# Editing a minibinder against a GntR family transcriptional regulator

The target was a GntR family transcriptional regulator from Actinomycetes.

Target sequence: MPNRPADYLRVVNGITEQINSGELAVGDKLPTYAQLADQYSVSVSTAQAALRILRDRGLVEGQQGKGTFVAEH

Starting binder sequence: SVPEEAVDLAHEVVEMLDKGSDIDAIKAKYEELKNLIANNRKKLIKYAKLLKKITETVDKALDKYGGDKEELNNIIVDLIVATHRLEEAA

Folding the sequences together gives this model.
């Protein structure tokens, strides 16, 4: 079967592209885990892992009780 | 390469767990990963900590498979991240 990016990479790459293009600007709020899961047709686990990877890369940051936001980069 | 094969097998195990695949099919794929590691210890030595984390996390996921969904979900998130770290290193 043809290889395709793992589901979490689809989310990581999609969000990264939106940030790089300016569609998501610094300080913009990202969709929730559930909204990302629906948007990308992935599990909540996959969306959650993707946001953790983006945070580890410094592209997004969490604000307790307020969600995940595009970080300064 | 052997490290790339380990990454591929780990991703397959993770995907099957996340999708809720048949447990016997998951165990079979996981056996392929464990056999690759056992048969290639020298080629995989520099990834040993990452591979240990992955296999321990798969063991936990299998132990909780069919159980509490929130607990299993948290284990799958840890596994996805650990597998990604192996891929970055390989």
């Amino acid at each position: 079967m043809p290889n395709r990016p793992a589901d979490y990479l689809r989310v990581v790459n999609g969000i990264t592209e939106q940030i790089n293009s300016g569609e998501l600007a610094v300080g913009d709020k990202l969709p929730t885990y559930a909204q990302l899961a629906d948007q990308y047709s992935v599990s909540v686990s996959t969306a959650q892992a993707a946001l953790r990877i983006l945070r580890d890369r410094g592209l997004v940051e969490g604000q307790q009780g307020k969600g995940t936001f595009v970080a300064e980069h | 390469s052997v490290p790339e094969e380990a990454v591929d097998l780990a991703h397959e195990v993770v995907e099957m767990l996340d999708k809720g695949s048949d447990i016997d099919a998951i165990k079979a794929k996981y056996e392929e990963l464990k056999n690759l590691i056992a048969n290639n210890r020298k080629k995989l030595i520099k990834y040993a900590k990452l591979l240990k984390k992955i296999t321990e996390t798969v063991d936990k996921a299998l132990d909780k498979y069919g159980g509490d969904k929130e607990e299993l979900n948290n284990i799958i998130v840890d596994l996805i991240v650990a597998t990604h770290r192996l891929e970055e290193a390989a």

All structures and binding effects described here were computed, and none was measured.

## Helix 4 and the end of helix 1

For the first candidate, I80F, the model expected binding to fall. In the parent, at this point the starting design, Ile80 on binder helix 4 lay against target Tyr8, Ser45 and Ala49. Phenylalanine kept Tyr8 and Ala49 but lost Ser45, suggesting that its flat ring fitted this surface less well than the branched side chain. The edit was dropped.

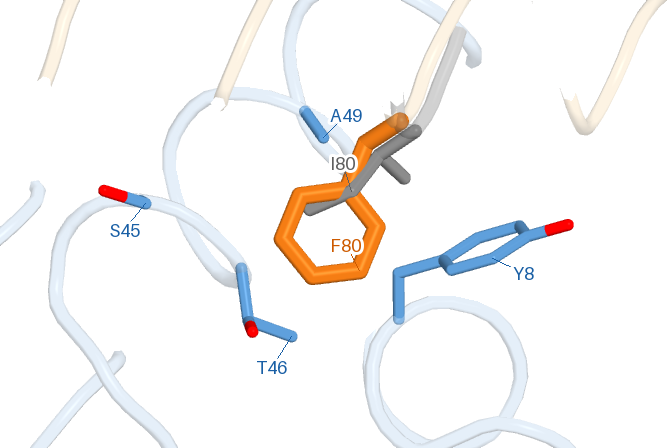
The I80F edit beside target Tyr8, Ser45, Thr46 and Ala49, with the old side chain in gray, the new one in orange and target residues in blue. The close-ups each come from a single predicted structure, whose polar contacts are dashed; some don't hold up in repeat predictions, and the text doesn't count them.

Predicted binding after V81G deteriorated sharply. Binder Val81, also on helix 4, had nestled against target Ala49 and Arg52, whereas the glycine candidate could not be placed reliably on the target. Glycine offers no side chain for packing and tends to destabilize helices, and either effect could have contributed. Valine stayed.

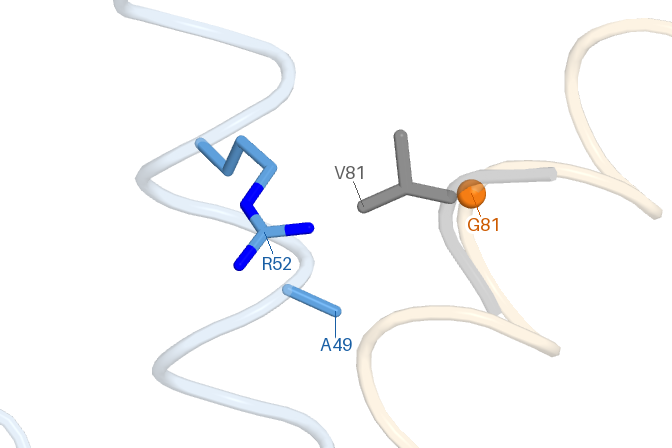
The V81G edit with target Ala49 and Arg52.

Introducing D18S was predicted to lower binding greatly. Asp18, on binder helix 1, had formed hydrogen bonds with target Ser43 and Thr46, and with serine there the model found no convincing complex. A carboxylate is a good acceptor for hydroxyl groups, and the shorter, uncharged serine probably could not take over that role. The parent kept its aspartate.

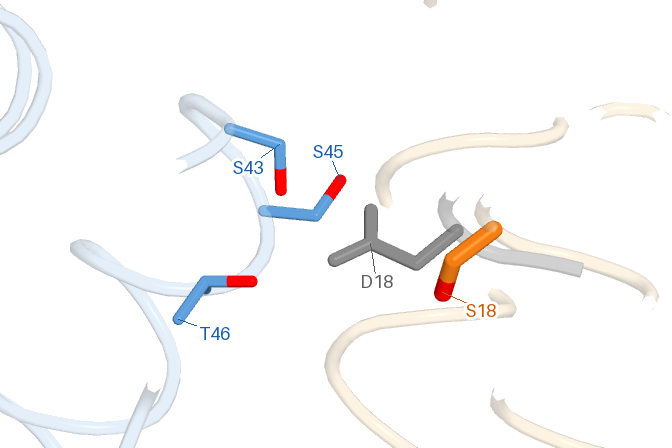
The D18S edit with target Ser43, Ser45 and Thr46.

The next candidate carried I80Y. Relative to the parent, its predicted affinity was neither raised nor lowered. Tyrosine preserved the isoleucine's packing against target Tyr8, Ser45 and Ala49 and added a hydrogen bond to Thr46, while binder His11 gained one to target Tyr8. Bulk alone therefore did not explain the phenylalanine result, and the hydroxyl may have compensated for an awkward ring. With no net gain, Ile80 remained.

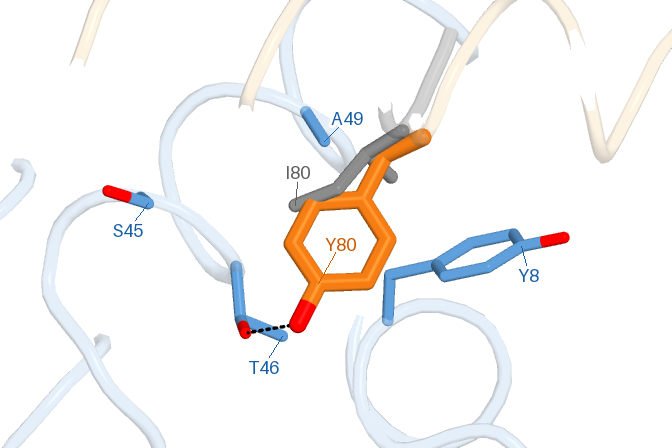
The I80Y edit with target Tyr8, Ser45, Thr46 and Ala49.

The H84K edit hurt modelled binding severely. His84 on binder helix 4 had both hydrogen-bonded to target Tyr8 and rested against Tyr8 and Ile53. The lysine candidate had no dependable binding geometry. A flexible, charged chain was probably a poor substitute for a compact ring that can pack and hydrogen-bond at once, and the edit was discarded.

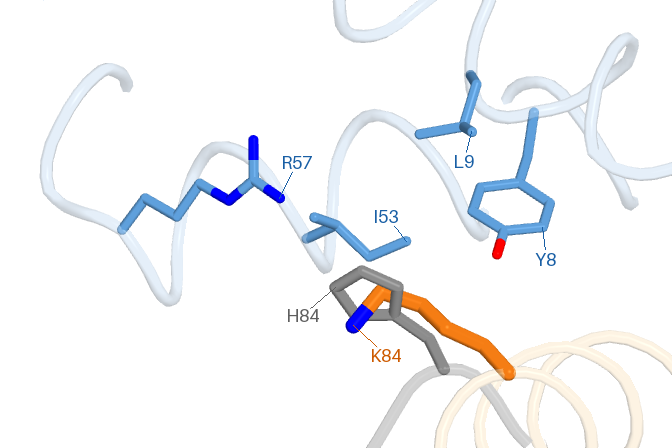
The H84K edit with target Tyr8, Leu9, Ile53 and Arg57.

Swapping in V81G + R85V was expected to leave a much weaker binder, and no reliable complex emerged. Besides removing the packing of binder Val81 against target Ala49 and Arg52, the pair took away Arg85 on helix 4, which had formed a salt bridge with target Asp56 while lying near the similarly charged Arg52. Because V81G alone had already caused a large predicted loss, the candidate showed only that R85V did not rescue it. Neither edit was kept.

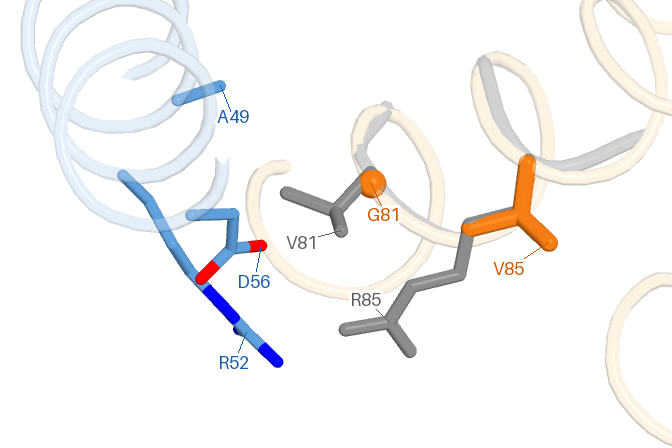
The V81G + R85V edits, laid onto the parent's pose, with target Ala49, Arg52 and Asp56.

## Helix 2 and the face toward target Ser45

For N35S, the model expected binding to hold. Position 35 lay on binder helix 2, and neither asparagine nor serine made a lasting contact with the target. Exchanging small polar residues away from the interface plausibly changed little, and the parent stood.

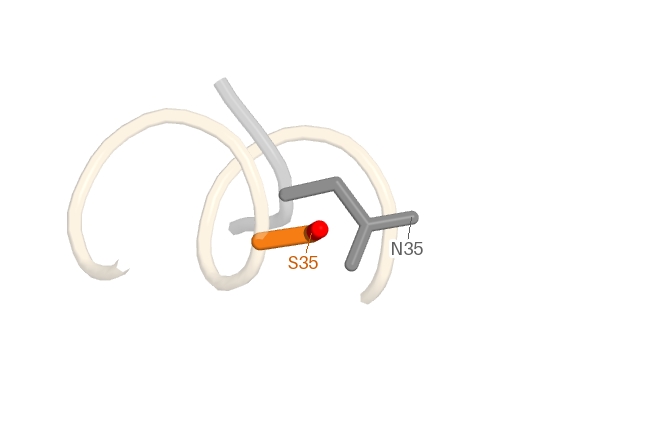
The N35S edit, with no target residue near enough to be drawn.

Modelled binding after D18F + V77T deteriorated greatly, and the binder's position on the target became uncertain. Phenylalanine could not reproduce the hydrogen bonds from binder Asp18 to target Ser43 and Thr46. Threonine put a hydroxyl in place of a methyl group where Val77, on binder helix 4, had fitted against target Ser45, Gln48 and Ala49. The earlier D18S result made position 18 a likely culprit, but the effects could not be separated. Both edits were dropped.

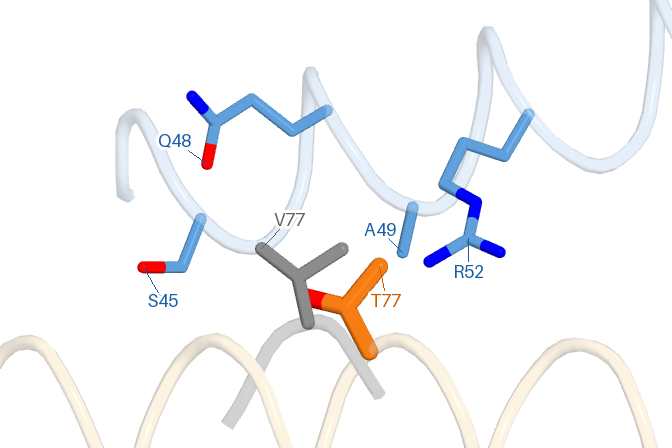
The V77T edit with target Ser45, Gln48, Ala49 and Arg52.

Introducing D18S + N73H was predicted to lower binding steeply. In the parent, Asn73 on binder helix 4 had touched target Ser45 and hydrogen-bonded to Ser45 and Gln48, while Asp18 engaged Ser43 and Thr46. The candidate gave no trustworthy complex. Since D18S alone had done the same, the effect of histidine at position 73 remained unknown, and the parent was retained.

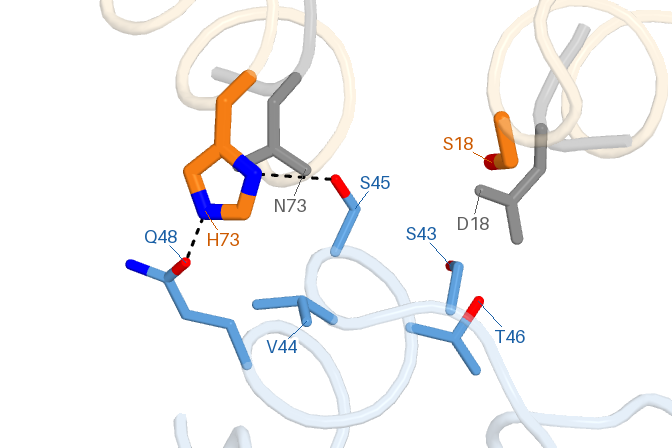
The D18S + N73H edits with target Ser43, Val44, Ser45, Thr46 and Gln48.

## Helix 1 and the tip of helix 4

Another candidate carried D8N, and its predicted affinity was raised relative to the parent. Binder position 8, on helix 1, had no persistent target contact as either aspartate or asparagine. Elsewhere, binder Arg85 no longer sat close to the positive charge of target Arg52. Removing a negative charge may have acted indirectly, but the contacts established no mechanism. This candidate became the parent.

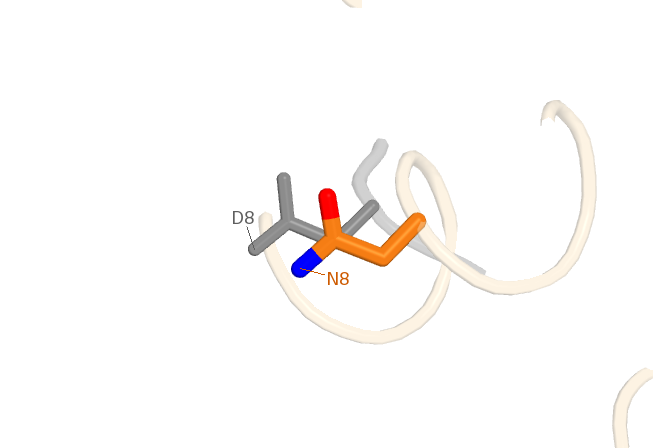
The D8N edit, which had no target residue close enough to draw.

The E88Q edit was neutral for predicted binding. Glu88, near the tip of binder helix 4, had only grazed target Arg57, and the similarly sized but uncharged glutamine made no stable contact. Binder Lys19 also came near target Arg4, another positive residue. The glutamate's charge seemed to contribute little in this parent, and the edit was not adopted.

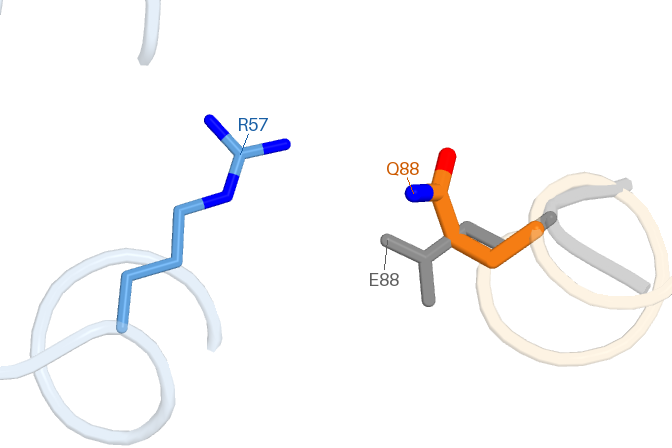
The E88Q edit with target Arg57.

Swapping in I54V + E87Y was expected to make a stronger binder. Position 54, on binder helix 3, had no sustained target contact before or after. On helix 4, Glu87 had hydrogen-bonded to target Tyr8, whereas the new tyrosine leaned on target Leu9, a suitable nonpolar partner for a ring. Binder His11 gained a hydrogen bond to target Tyr8, and His84 gained one to target Arg57. Against this, binder Asn73 lost a hydrogen bond to target Ser45, and binder Arg85 again approached target Arg52. The gain could not be assigned to either edit alone, and both passed into the new parent.

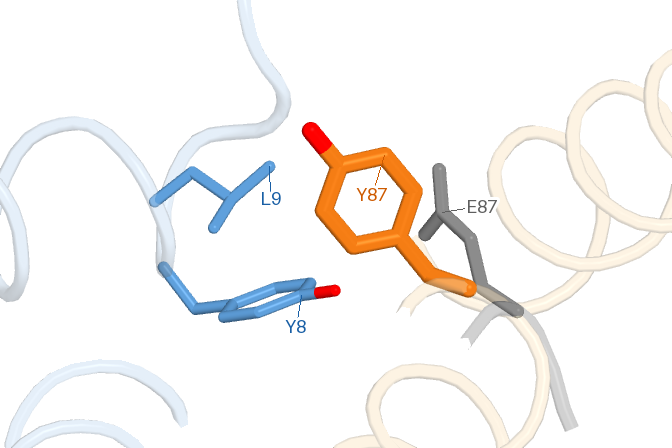
The E87Y edit with target Tyr8 and Leu9.

For K19Y, the model expected binding to fall. Lys19 on binder helix 1 had been near the like charge of target Arg4, and tyrosine replaced that pairing with a hydrogen bond to target Asp7. The exchange looked favorable, so the contacts did not explain the result. Lysine stayed.

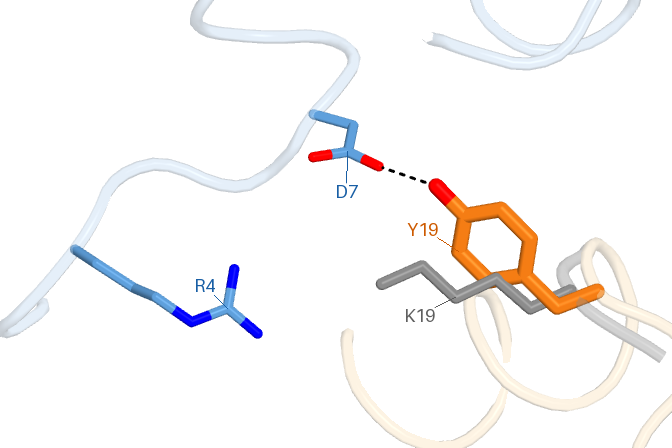
The K19Y edit with target Arg4 and Asp7.

Predicted binding after D78N remained comparable. Asp78 on binder helix 4 had formed a salt bridge with target Arg52 in the starting design, but only brushed it in this parent. Asparagine hydrogen-bonded to the same arginine, suggesting that a neutral acceptor could serve as well as a charged one. The parent was left unchanged.

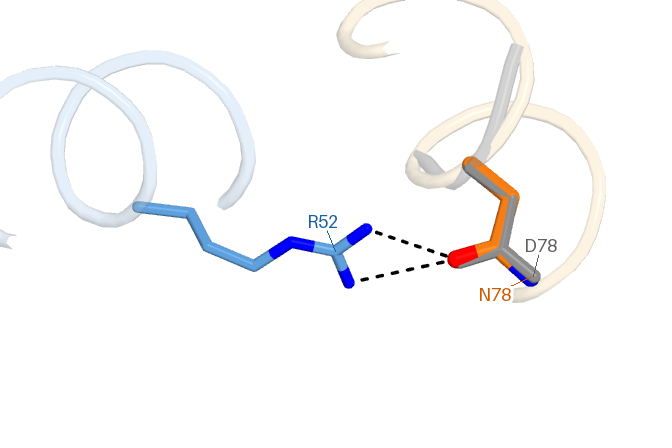
The D78N edit with target Arg52.

Introducing E88G was predicted to lower binding. The glancing contact between binder Glu88 and target Arg57 disappeared, but glutamine had also lost it without penalty. A likelier explanation was that glycine loosened the end of helix 4, since glutamate and glutamine both favor a helix. The edit was discarded.

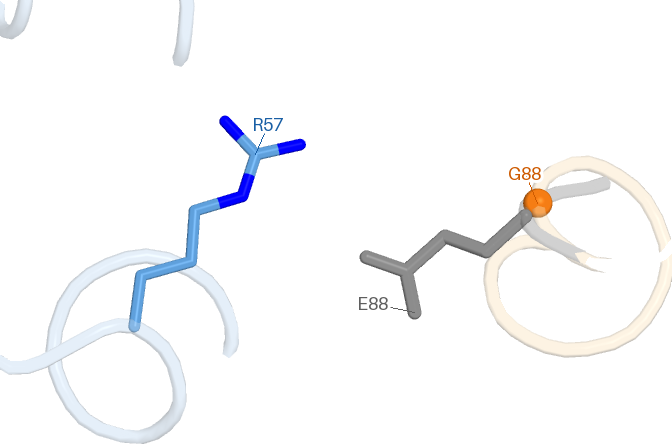
The E88G edit with target Arg57.

## Around target Tyr8, Leu9 and Ser45

The next edit was H11L, and modelled affinity was raised relative to the parent. His11 on binder helix 1 had pressed against target Ala6 and Tyr8 and hydrogen-bonded to Tyr8. Leucine touched both only lightly, so direct contacts did not account for the gain. It may have stabilized the helix or avoided the cost of partly burying a polar ring. This candidate became the parent.

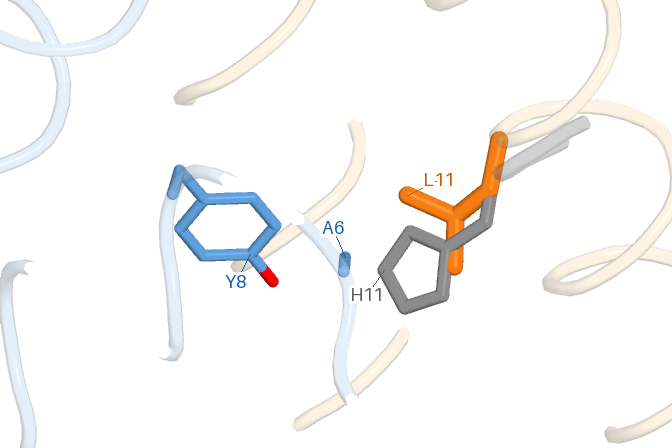
The H11L edit with target Ala6 and Tyr8.

The N73I edit hurt predicted binding badly. Binder Asn73 had been linked to target Ser45 by a hydrogen bond involving the backbone, and with isoleucine the model could not settle on a credible complex. A nonpolar, β-branched side chain may have disrupted this close polar approach. Asparagine was retained.

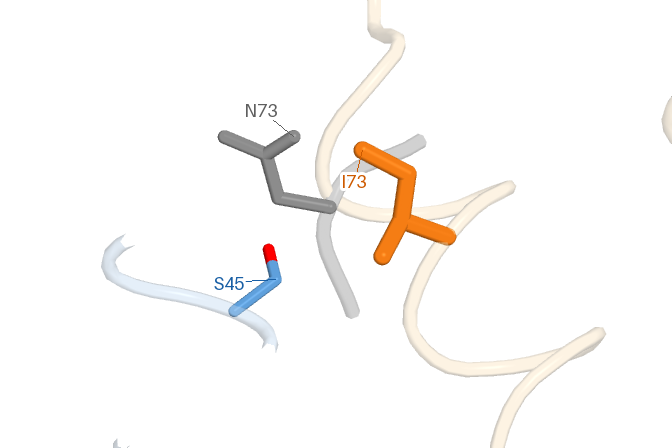
The N73I edit, laid onto the parent's pose, with target Ser45.

Swapping in Y87A was expected to leave a roughly equally good binder. Alanine gave up the tyrosine's contact with target Leu9, and the salt bridge that binder Glu88 made with target Arg57 in this parent also disappeared. Neither interaction seemed essential, which suggested that the earlier gain from I54V + E87Y owed more to removing Glu87, or to I54V, than to the ring itself. Tyr87 stayed.

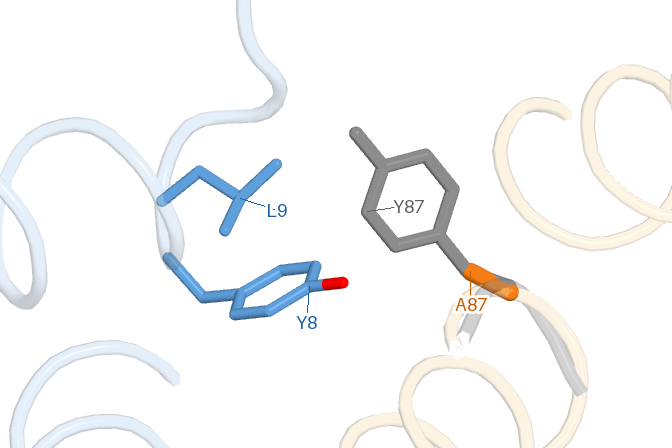
The Y87A edit with target Tyr8 and Leu9.

## The resulting complex

The best design carried D8N + H11L + I54V + E87Y. It was predicted to bind far better than the starting design, and its interface was modelled with confidence.

Final binder sequence: SVPEEAVNLALEVVEMLDKGSDIDAIKAKYEELKNLIANNRKKLIKYAKLLKKVTETVDKALDKYGGDKEELNNIIVDLIVATHRLYEAA

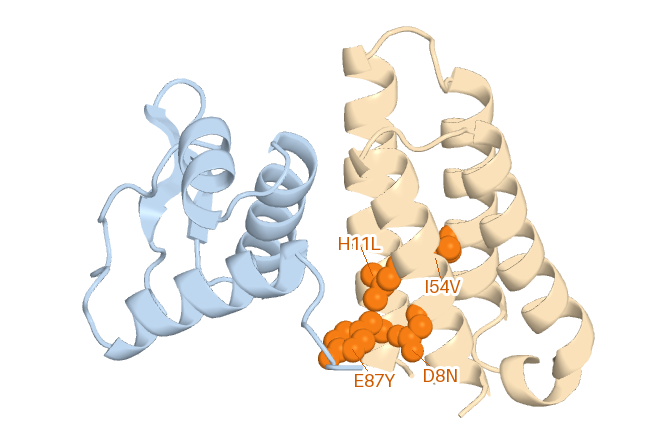
The whole final complex, with the target in pale blue, the binder in pale orange and side chains that differ from the start as orange spheres.

## What this target wants from a binder

The predictions favored a helix presenting compact nonpolar side chains to the target surface formed by Tyr8, Ser45, Gln48, Ala49 and Arg52. Binder Ile76, Val77, Ile80 and Val81 filled this role, although Ile76 was never varied and Val77 only within a pair. Position 80 accepted tyrosine but fared worse with phenylalanine.

Around this patch, the predictions favored specific polar groups on the binder: Asp18 for target Ser43 and Thr46, Asn73 for target Ser45, and the ring of His84 for target Tyr8, Ile53 and Arg57. Binder Asp78, Arg85 and Glu88 formed salt bridges with target Arg52, Asp56 and Arg57, respectively, though neutral amides served about as well at 78 and 88 in earlier parents. At the margins of the binder, asparagine was preferred to aspartate at 8 and leucine to histidine at 11, while 87 accepted either tyrosine or alanine.

The predictions argued against glycine at binder positions 81 and 88, serine at 18, tyrosine at 19, isoleucine at 73 and lysine at 84. They favored preserving the central packing and its polar anchors while editing the periphery, where an added hydrogen bond was no guarantee of better modelled binding.